Design review of an antibody Fv against dynein light chain Tctex-type 1

A glutamate near the end of a helix sits in the middle of this site on dynein light chain Tctex-type 1 from Spirotrichea. Around it lie the polar face of the same helix, the loop that follows it, and a pair of strands joined by a short turn.

Target sequence: MENMDDDMDFNSEQVQKVAQQAVELVVGSDNIVYQKDKVNQWCQQIIETCIKDLAKLQKPFKYAVTCIITQNNGSGLQTAATAYWETKKDGLISVQLGSATFYCIVTIFAMSI

Starting Fv: VH: QVQLQESGPGLVKPSETLSLTCTVSGFSITGSSWHWVRQAPGKGLEWLGVIEGGEYPAYNTPFTSRLTISVDTSKNQFSLKLSSVTAADTAVYYCARLSGSYFDHWGQGTLVTVSS VL: EIVLTQSPDFQSVTPKEKVTITCRASQSNYGLLHWYQQKPDQSPKLLIKHADTLLSGIPSRFSGSGSGTDFTLTINSLEAEDAATYYCQQKFFAYVTFGQGTKLEIK

This is the structural model for those sequences.
Amino acid sequence: MENMDDDMDFNSEQVQKVAQQAVELVVGSDNIVYQKDKVNQWCQQIIETCIKDLAKLQKPFKYAVTCIITQNNGSGLQTAATAYWETKKDGLISVQLGSATFYCIVTIFAMSI
Amino acid sequence: QVQLQESGPGLVKPSETLSLTCTVSGFSITGSSWHWVRQAPGKGLEWLGVIEGGEYPAYNTPFTSRLTISVDTSKNQFSLKLSSVTAADTAVYYCARLSGSYFDHWGQGTLVTVSS
Amino acid sequence: EIVLTQSPDFQSVTPKEKVTITCRASQSNYGLLHWYQQKPDQSPKLLIKHADTLLSGIPSRFSGSGSGTDFTLTINSLEAEDAATYYCQQKFFAYVTFGQGTKLEIK
């Protein structure tokens, strides 16, 4: 019944929600159309939002966050990620979100300290 | 404050084109995601399509051959045209604004009846 | 396309009882979806966003939970004013999907 350590474990659903909310905050209302001159700024804003919200979880992880924004023009994009790490403690999530004009892919690595 | 109002004819004959306009106030139509959703009497909500940023439409699959969503930026309006209508297209039609992934503003809805 | 399937389609409920409505997605879209309430002759009203976040002004008897493909809307102590139809909704890229709806009536 006692699960005090569960609060400190990697929770993929929680981390996915952080990533999705960060994307929606930055590109969900005002920035829904691909703009070449702004996508680098949007990536930085998404990453910063992710790191801030991950830090609020106060769990013993180091985080690495990547963000890709590319135009949705039919050319296709495939990504993959993995790590050589502690598979029982460390975790990886990736979310793929978008609009009619772009794909946004956020990948978060959480490495237990 | 964002407000949306549907307008257009309430009666359309079979095989003709249903045409509706949504007037947007309180926000520029080029800055967001604008949707049409309908609801047949006694039935659920059915998403029809979107126009993003005033330029980029996307349509629900059953409607790709019949539906056009367009924008008039000078009037801050977006419109729906659904061609070749039948009685199955009788519904309340809503325009709505999407924020991120959820709808935060809806028009009041307008009933369109398709009848011979 | 992600299909959302709600259960039940219809439920008649005694006031003060707990009500549970489920929404199942045909594939995972990162675990976030939204719940709406619709009363007769009204536009839908957003109740819960991102699976579990109540909108301002929504009574605390409403709660949402779930992740992956399985989501739940709970009304802990039903009030008469909660008689309505409830819809779940998600977005995948530009495309939006609603569940078929769950109608709640008061016994």

All structures and outcomes described here are predictions from a model, and none has been checked by experiment. Residues are numbered sequentially along each chain, not by an antibody scheme, and the labels heavy-chain and light-chain always refer to the antibody. Each trial is made on the current lead, the best design up to that point, and is compared with it.

Trial 1, heavy-chain S33->T + S101->R, ranks worse than the starting design. It adds a branching methyl group in CDR-H1 and a long, positively charged side chain in CDR-H3. Neither the start nor the variant can be placed reliably on the target, so contacts cannot explain the result, and the two mutations cannot be judged separately.

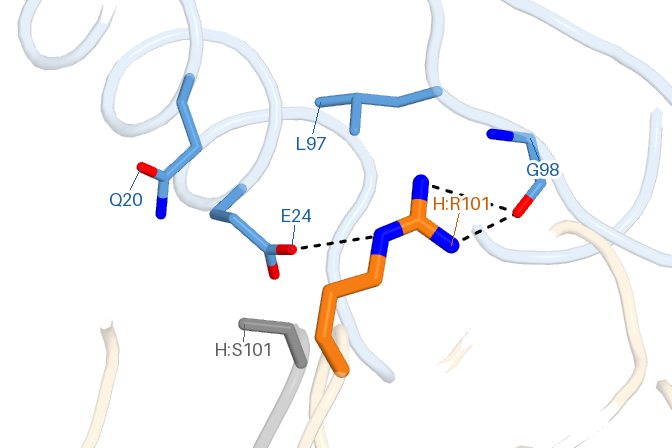
Heavy-chain S101->R with target Q20, E24, L97 and G98, showing the old side chain in gray, the new one in orange and the target residues in blue. The close-ups each come from a single predicted structure, whose polar contacts are dashed; a bond that most other predictions lack is treated as absent in the text.

In trial 2, heavy-chain E52->Y is predicted to impair binding. This CDR-H2 position trades a flexible acid for a large, neutral aromatic ring. The binding mode is uncertain with either residue, which leaves open whether the lost charge or the added bulk matters more.

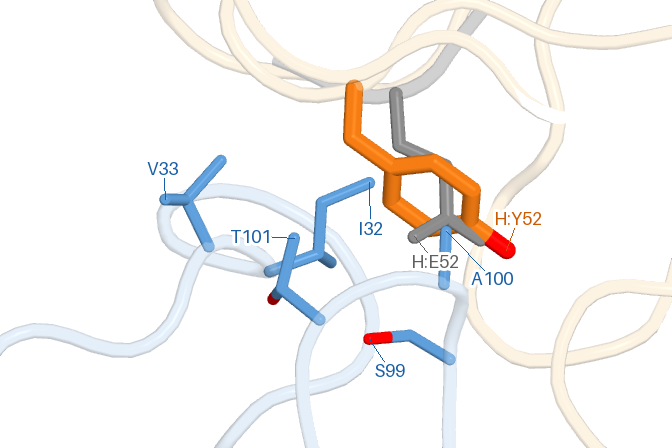
Heavy-chain E52->Y with target I32, V33, S99, A100 and T101.

Trial 3 makes heavy-chain S32->I + S33->M, and predicted binding is reduced. Two adjacent serines in CDR-H1 become larger and hydrophobic. Such side chains generally pay off only when they have a matching surface to be buried against, and no dependable interface appears before or after the change.

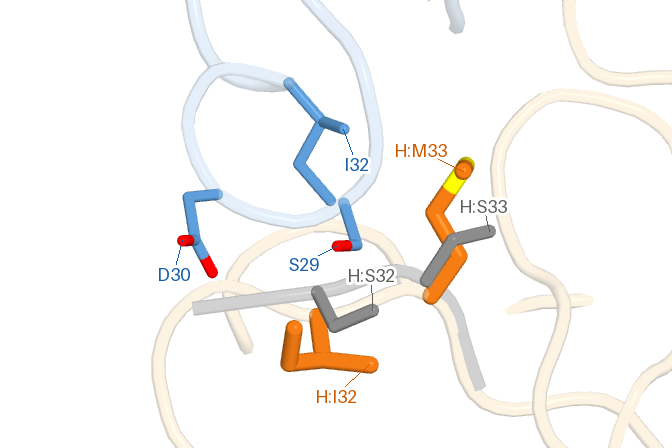
Heavy-chain S32->I + S33->M with target S29, D30 and I32.

With light-chain D52->T in trial 4, predicted binding is essentially unchanged, and the mutation is not kept. Threonine removes a negative charge from CDR-L2 while staying small and polar. Since neither version has a settled position on the target, the tie says little about what that charge would do in a formed interface.

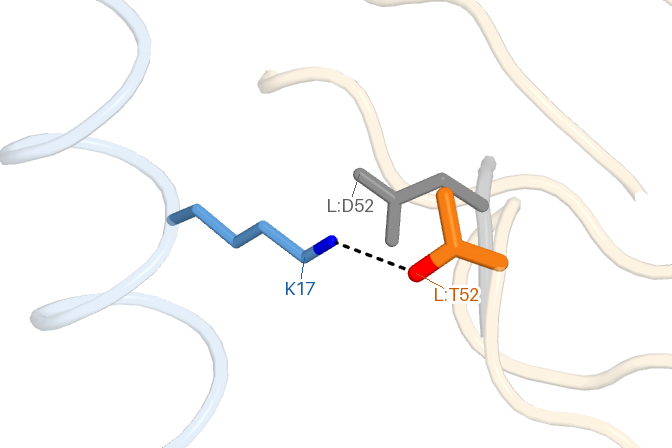
Light-chain D52->T with target K17.

Trial 5, light-chain F93->W, is predicted to be harmful. The CDR-L3 residue stays aromatic but gains a second ring and a hydrogen-bond donor. The docking is too uncertain in both designs to say why phenylalanine does better.

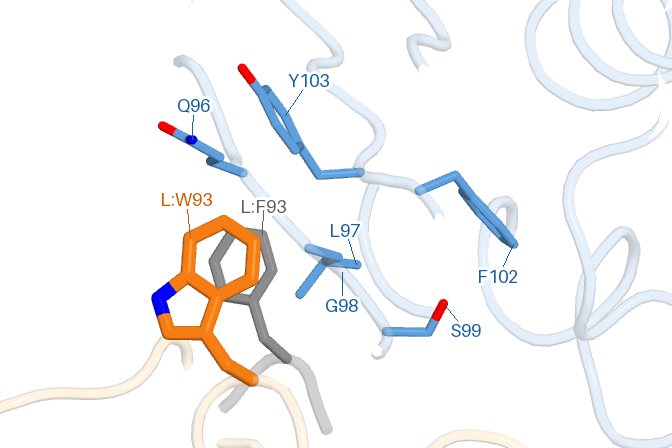
Light-chain F93->W with target Q96, L97, G98, S99, F102 and Y103.

Heavy-chain G53->V, in trial 6, ranks worse. Glycine can adopt backbone angles that a beta-branched residue such as valine cannot, so the mutation may disturb the shape of CDR-H2. This is an inference from general chemistry, as there are no trustworthy contacts to compare.

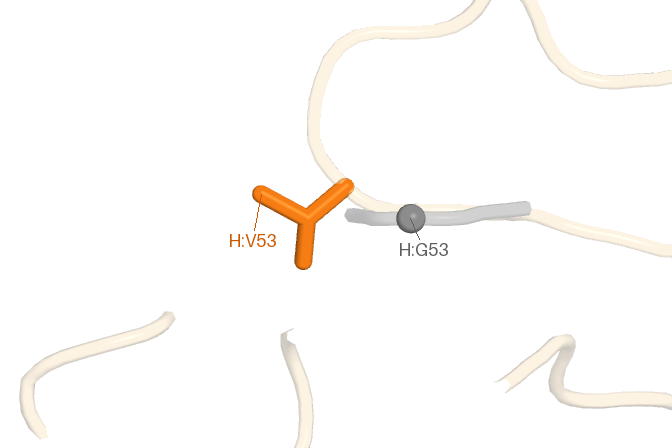
Heavy-chain G53->V, with the old binder laid onto the new pose and no target residue near enough to be drawn.

Trial 7 combines heavy-chain E52->M + light-chain L32->Q, and the variant is predicted to bind more weakly. CDR-H2 loses an acid while CDR-L1 swaps a hydrophobic side chain for an amide, and the complex remains poorly defined. The result agrees with trial 2 in disfavoring the loss of heavy-chain E52, though here the light-chain mutation could equally be responsible.

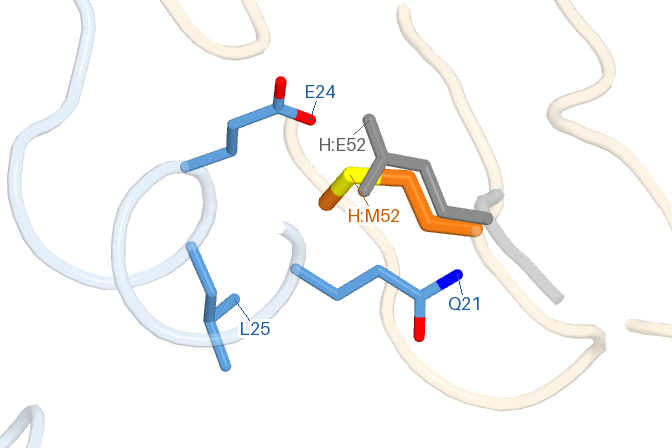
Heavy-chain E52->M with target Q21, E24 and L25, the old binder laid onto the new pose.

In trial 8, heavy-chain P57->A is predicted to be harmless, ranking about level with the start. Removing the proline ring relaxes a constraint on the CDR-H2 backbone, but the Fv still finds no clear way to sit on the target. The starting design remains the current lead.

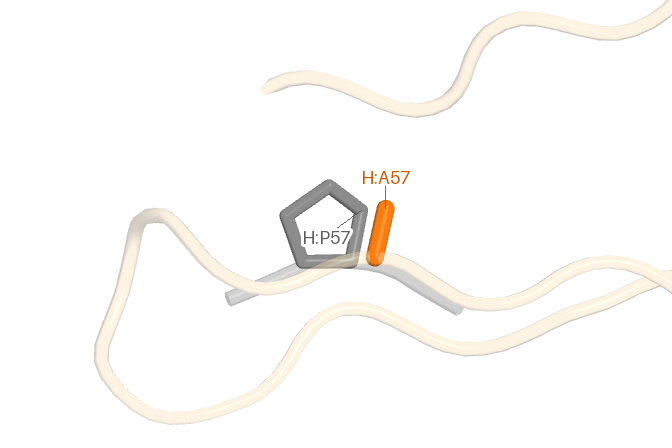
Heavy-chain P57->A, with no target residue near enough to be drawn.

Trial 9, heavy-chain F27->W + light-chain G31->F, ranks far better and becomes the current lead. Where the start has no reliable binding mode, this variant has a defined one. In CDR-L1, light-chain F31 lies against target E13 and K17, one helical turn apart. Both are charged at the tip, but their methylene stems offer a surface that a ring can cover and glycine cannot. In CDR-H1, heavy-chain W27 only grazes target D30. The fuller contact belongs to the phenylalanine, but neither mutation is tested alone, so the gain is credited to the pair.

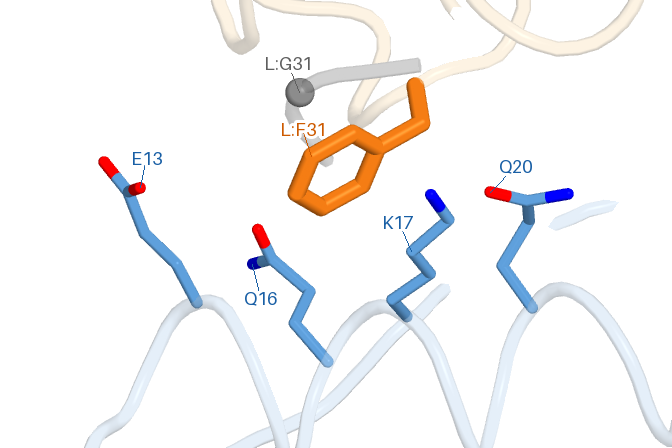
Light-chain G31->F with target E13, Q16, K17 and Q20.

In trial 10, light-chain Y30->G is predicted to improve binding and is carried forward. The CDR-L1 tyrosine rests against target Q16, V95 and L97 and hydrogen-bonds to the backbone of target Q96, whereas glycine makes only faint contact with target Q16 and Q20. Two hydrogen bonds appear elsewhere, from the light-chain N29 backbone to target Q20 and from the heavy-chain S101 backbone to target E24. A plausible reading is that the ring holds the Fv off the helix, and that removing it lets loops from both chains settle there. A side chain can have good contacts of its own and still be a net cost.

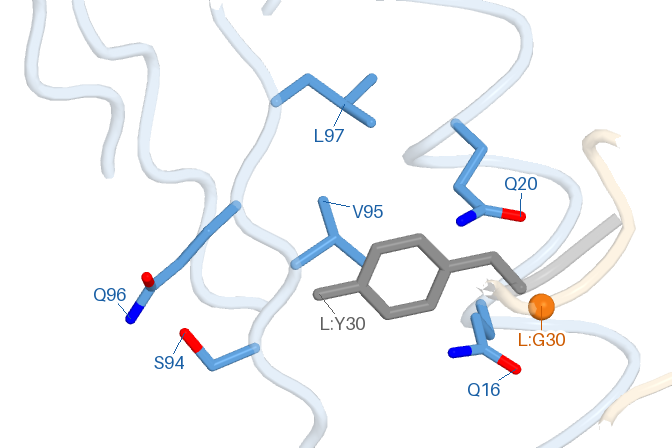
Light-chain Y30->G with target Q16, Q20, V95, Q96 and L97.

Trial 11 introduces light-chain N29->V, and this variant is predicted to bind more tightly, making it the current lead. The hydrogen bond to target Q20 comes from the backbone and is present with either residue, so the contacts do not explain the gain. Valine may help hold CDR-L1 in its bound shape beside the flexible new glycine.

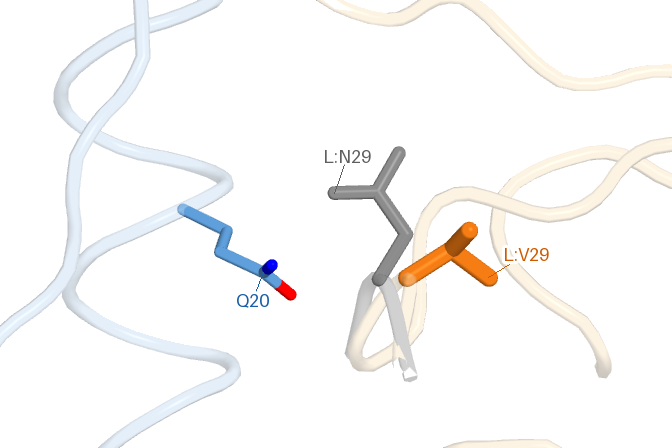
Light-chain N29->V with target Q20.

Heavy-chain S99->N, in trial 12, leaves predicted binding about unchanged. At this CDR-H3 position both serine and asparagine hydrogen-bond to target S29. Either small polar residue seems able to serve that partner, with nothing evident to gain from the longer one, and the current lead keeps serine.

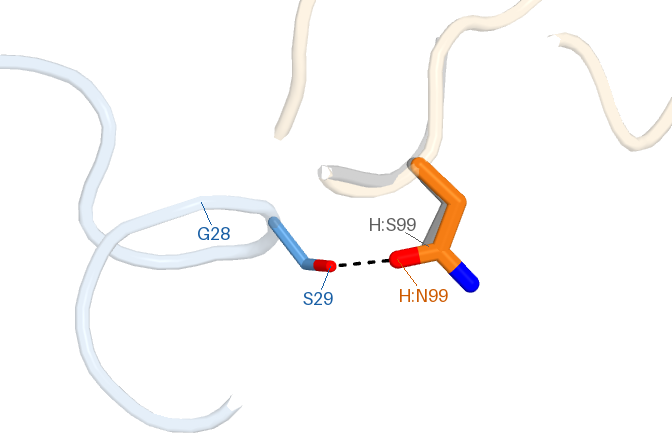
Heavy-chain S99->N with target G28 and S29.

Trial 13, heavy-chain S99->N + light-chain D52->Y, is predicted to impair binding and is set aside. The asparagine again keeps the bond to target S29. In CDR-L2, however, the salt bridge between light-chain D52 and target K17 gives way to a glancing tyrosine contact, and heavy-chain E52 no longer rests against target S99. Because the asparagine alone is neutral, the tyrosine is the likely cause, probably through loss of the charge pair. Removing the same acid costs nothing apparent in trial 4, but that design has no established interface in which the salt bridge could count.

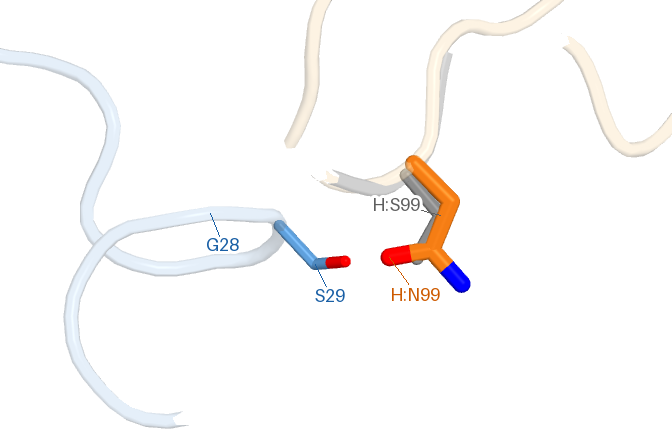
Heavy-chain S99->N, one of the paired mutations, with target G28 and S29.

Trial 14 makes heavy-chain S33->A + L98->T, and predicted binding is improved, so both enter the current lead. In CDR-H1, the serine has no consistent target contact, while alanine brushes target I32, a suitable neighbor for a methyl group. In CDR-H3, the leucine just reaches target G28, and threonine makes no lasting contact. Further away, heavy-chain W27 gains a hydrogen bond to target D30, and light-chain K91 loses one to the backbone of target G98. With such slight direct contacts, the benefit may come from a small reseating of the loops, and it cannot be assigned to either mutation alone.

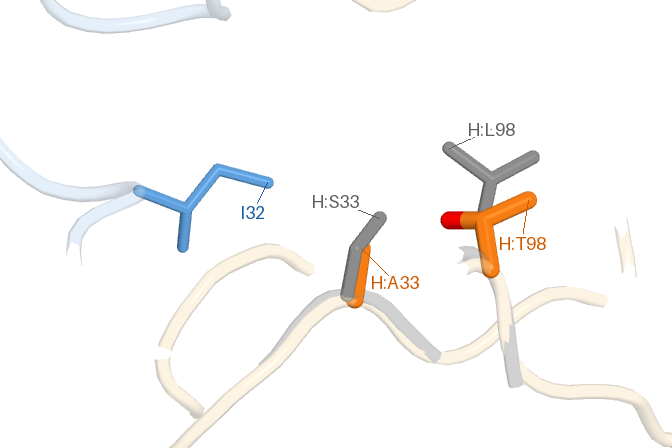
Heavy-chain S33->A + L98->T with target I32.

In trial 15, light-chain F93->T ranks worse and is dropped. The phenylalanine spreads across target Q96, L97, G98, S99 and Y103, where the absence of a side chain on G98 presumably lets a flat ring approach the strand closely. Threonine retains only the contact with target Y103. Heavy-chain W27 also loses both its packing and its hydrogen bond with target D30, which suggests that the CDR-L3 ring helps position the whole Fv. Size alone is unlikely to be the requirement, since tryptophan also ranks worse, albeit in the undocked starting design.

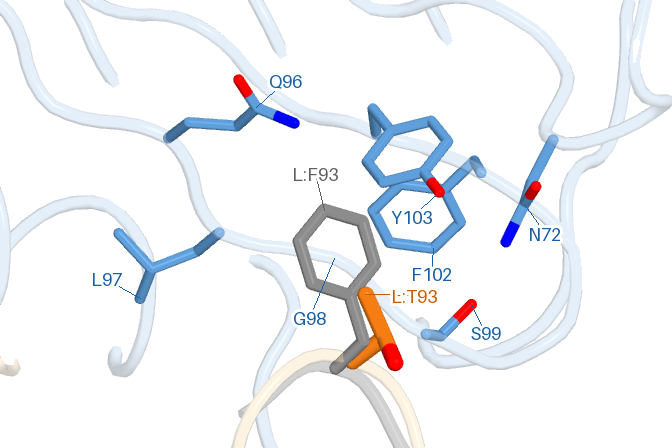
Light-chain F93->T with target N72, Q96, L97, G98, S99, F102 and Y103.

Trial 16, heavy-chain G53->I, is predicted to bind far more weakly, and the current lead stands. The glycine sits just within reach of target I32 and V33, and with isoleucine the Fv no longer docks in any dependable way. Those hydrophobic neighbors might seem to invite a larger nonpolar residue, but there may be no room for one, or CDR-H2 may need glycine's backbone freedom. The second explanation would also cover valine in trial 6.

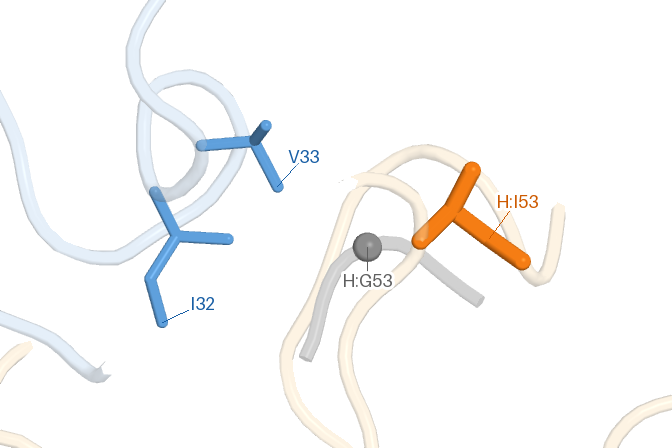
Heavy-chain G53->I with target I32 and V33, the variant laid onto the earlier design's pose.

The best design overall is the one from trial 14. It carries heavy-chain F27->W + S33->A + L98->T and light-chain N29->V + Y30->G + G31->F, ranks far better than the start, and has a confidently predicted interface.

Final Fv: VH: QVQLQESGPGLVKPSETLSLTCTVSGWSITGSAWHWVRQAPGKGLEWLGVIEGGEYPAYNTPFTSRLTISVDTSKNQFSLKLSSVTAADTAVYYCARTSGSYFDHWGQGTLVTVSS VL: EIVLTQSPDFQSVTPKEKVTITCRASQSVGFLLHWYQQKPDQSPKLLIKHADTLLSGIPSRFSGSGSGTDFTLTINSLEAEDAATYYCQQKFFAYVTFGQGTKLEIK

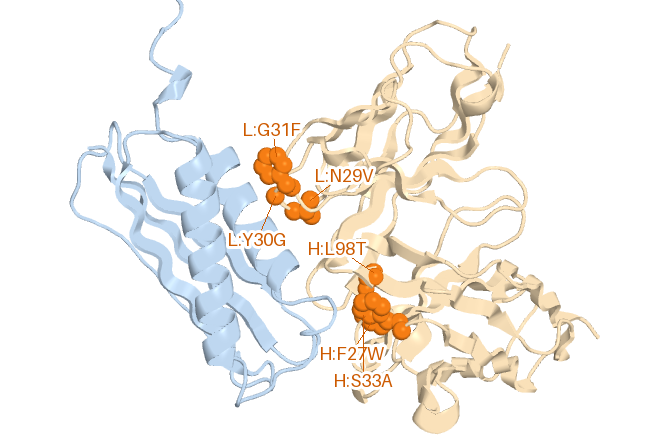
The whole final complex, with the target in pale blue, the binder in pale orange and the side chains that differ from the start as orange spheres.

Along the target helix, the predictions favor a close approach with a mix of nonpolar cover and polar partners. An aromatic ring at light-chain 31 covers target E13 and K17, while an acid at light-chain 52 pairs with that lysine and light-chain S67, in the framework, hydrogen-bonds to target E13. Target Q20 bonds to the backbone of light-chain V29 and F31, with glycine preferred over tyrosine between them. The central glutamate, target E24, takes hydrogen bonds from light-chain H50 and from both the backbone and side chain of heavy-chain S101. Light-chain L32 adds hydrophobic contact with target Q20, E24 and L97.

On the strands and their turn, the favored residue at light-chain 93 is phenylalanine, with light-chain A94 beside it against target A100. Heavy-chain E52 lies against target I32, S99 and A100 and bonds to the A100 backbone, and heavy-chain Y56 covers target V33 and T101. The loop after the helix is met mostly by small residues: heavy-chain G100 and S32 pair backbone to backbone with target G28 and S29 respectively, and serine or asparagine at heavy-chain 99 bonds to target S29. Heavy-chain W27 supplies both a ring and a hydrogen bond to target D30. Many of these positions are never varied alone, so their roles rest on the modelled structure.

The predictions argue against beta-branched residues at heavy-chain 53, tyrosine at light-chain 30 or at position 52 of either chain, and threonine or tryptophan at light-chain 93. More tentatively, since the evidence comes from paired mutations, they favor keeping heavy-chain 32, 33 and 101 small. Overall they favor a few well-placed aromatic rings and a charge partner for target K17, set among residues small enough to let the antibody backbone reach the target.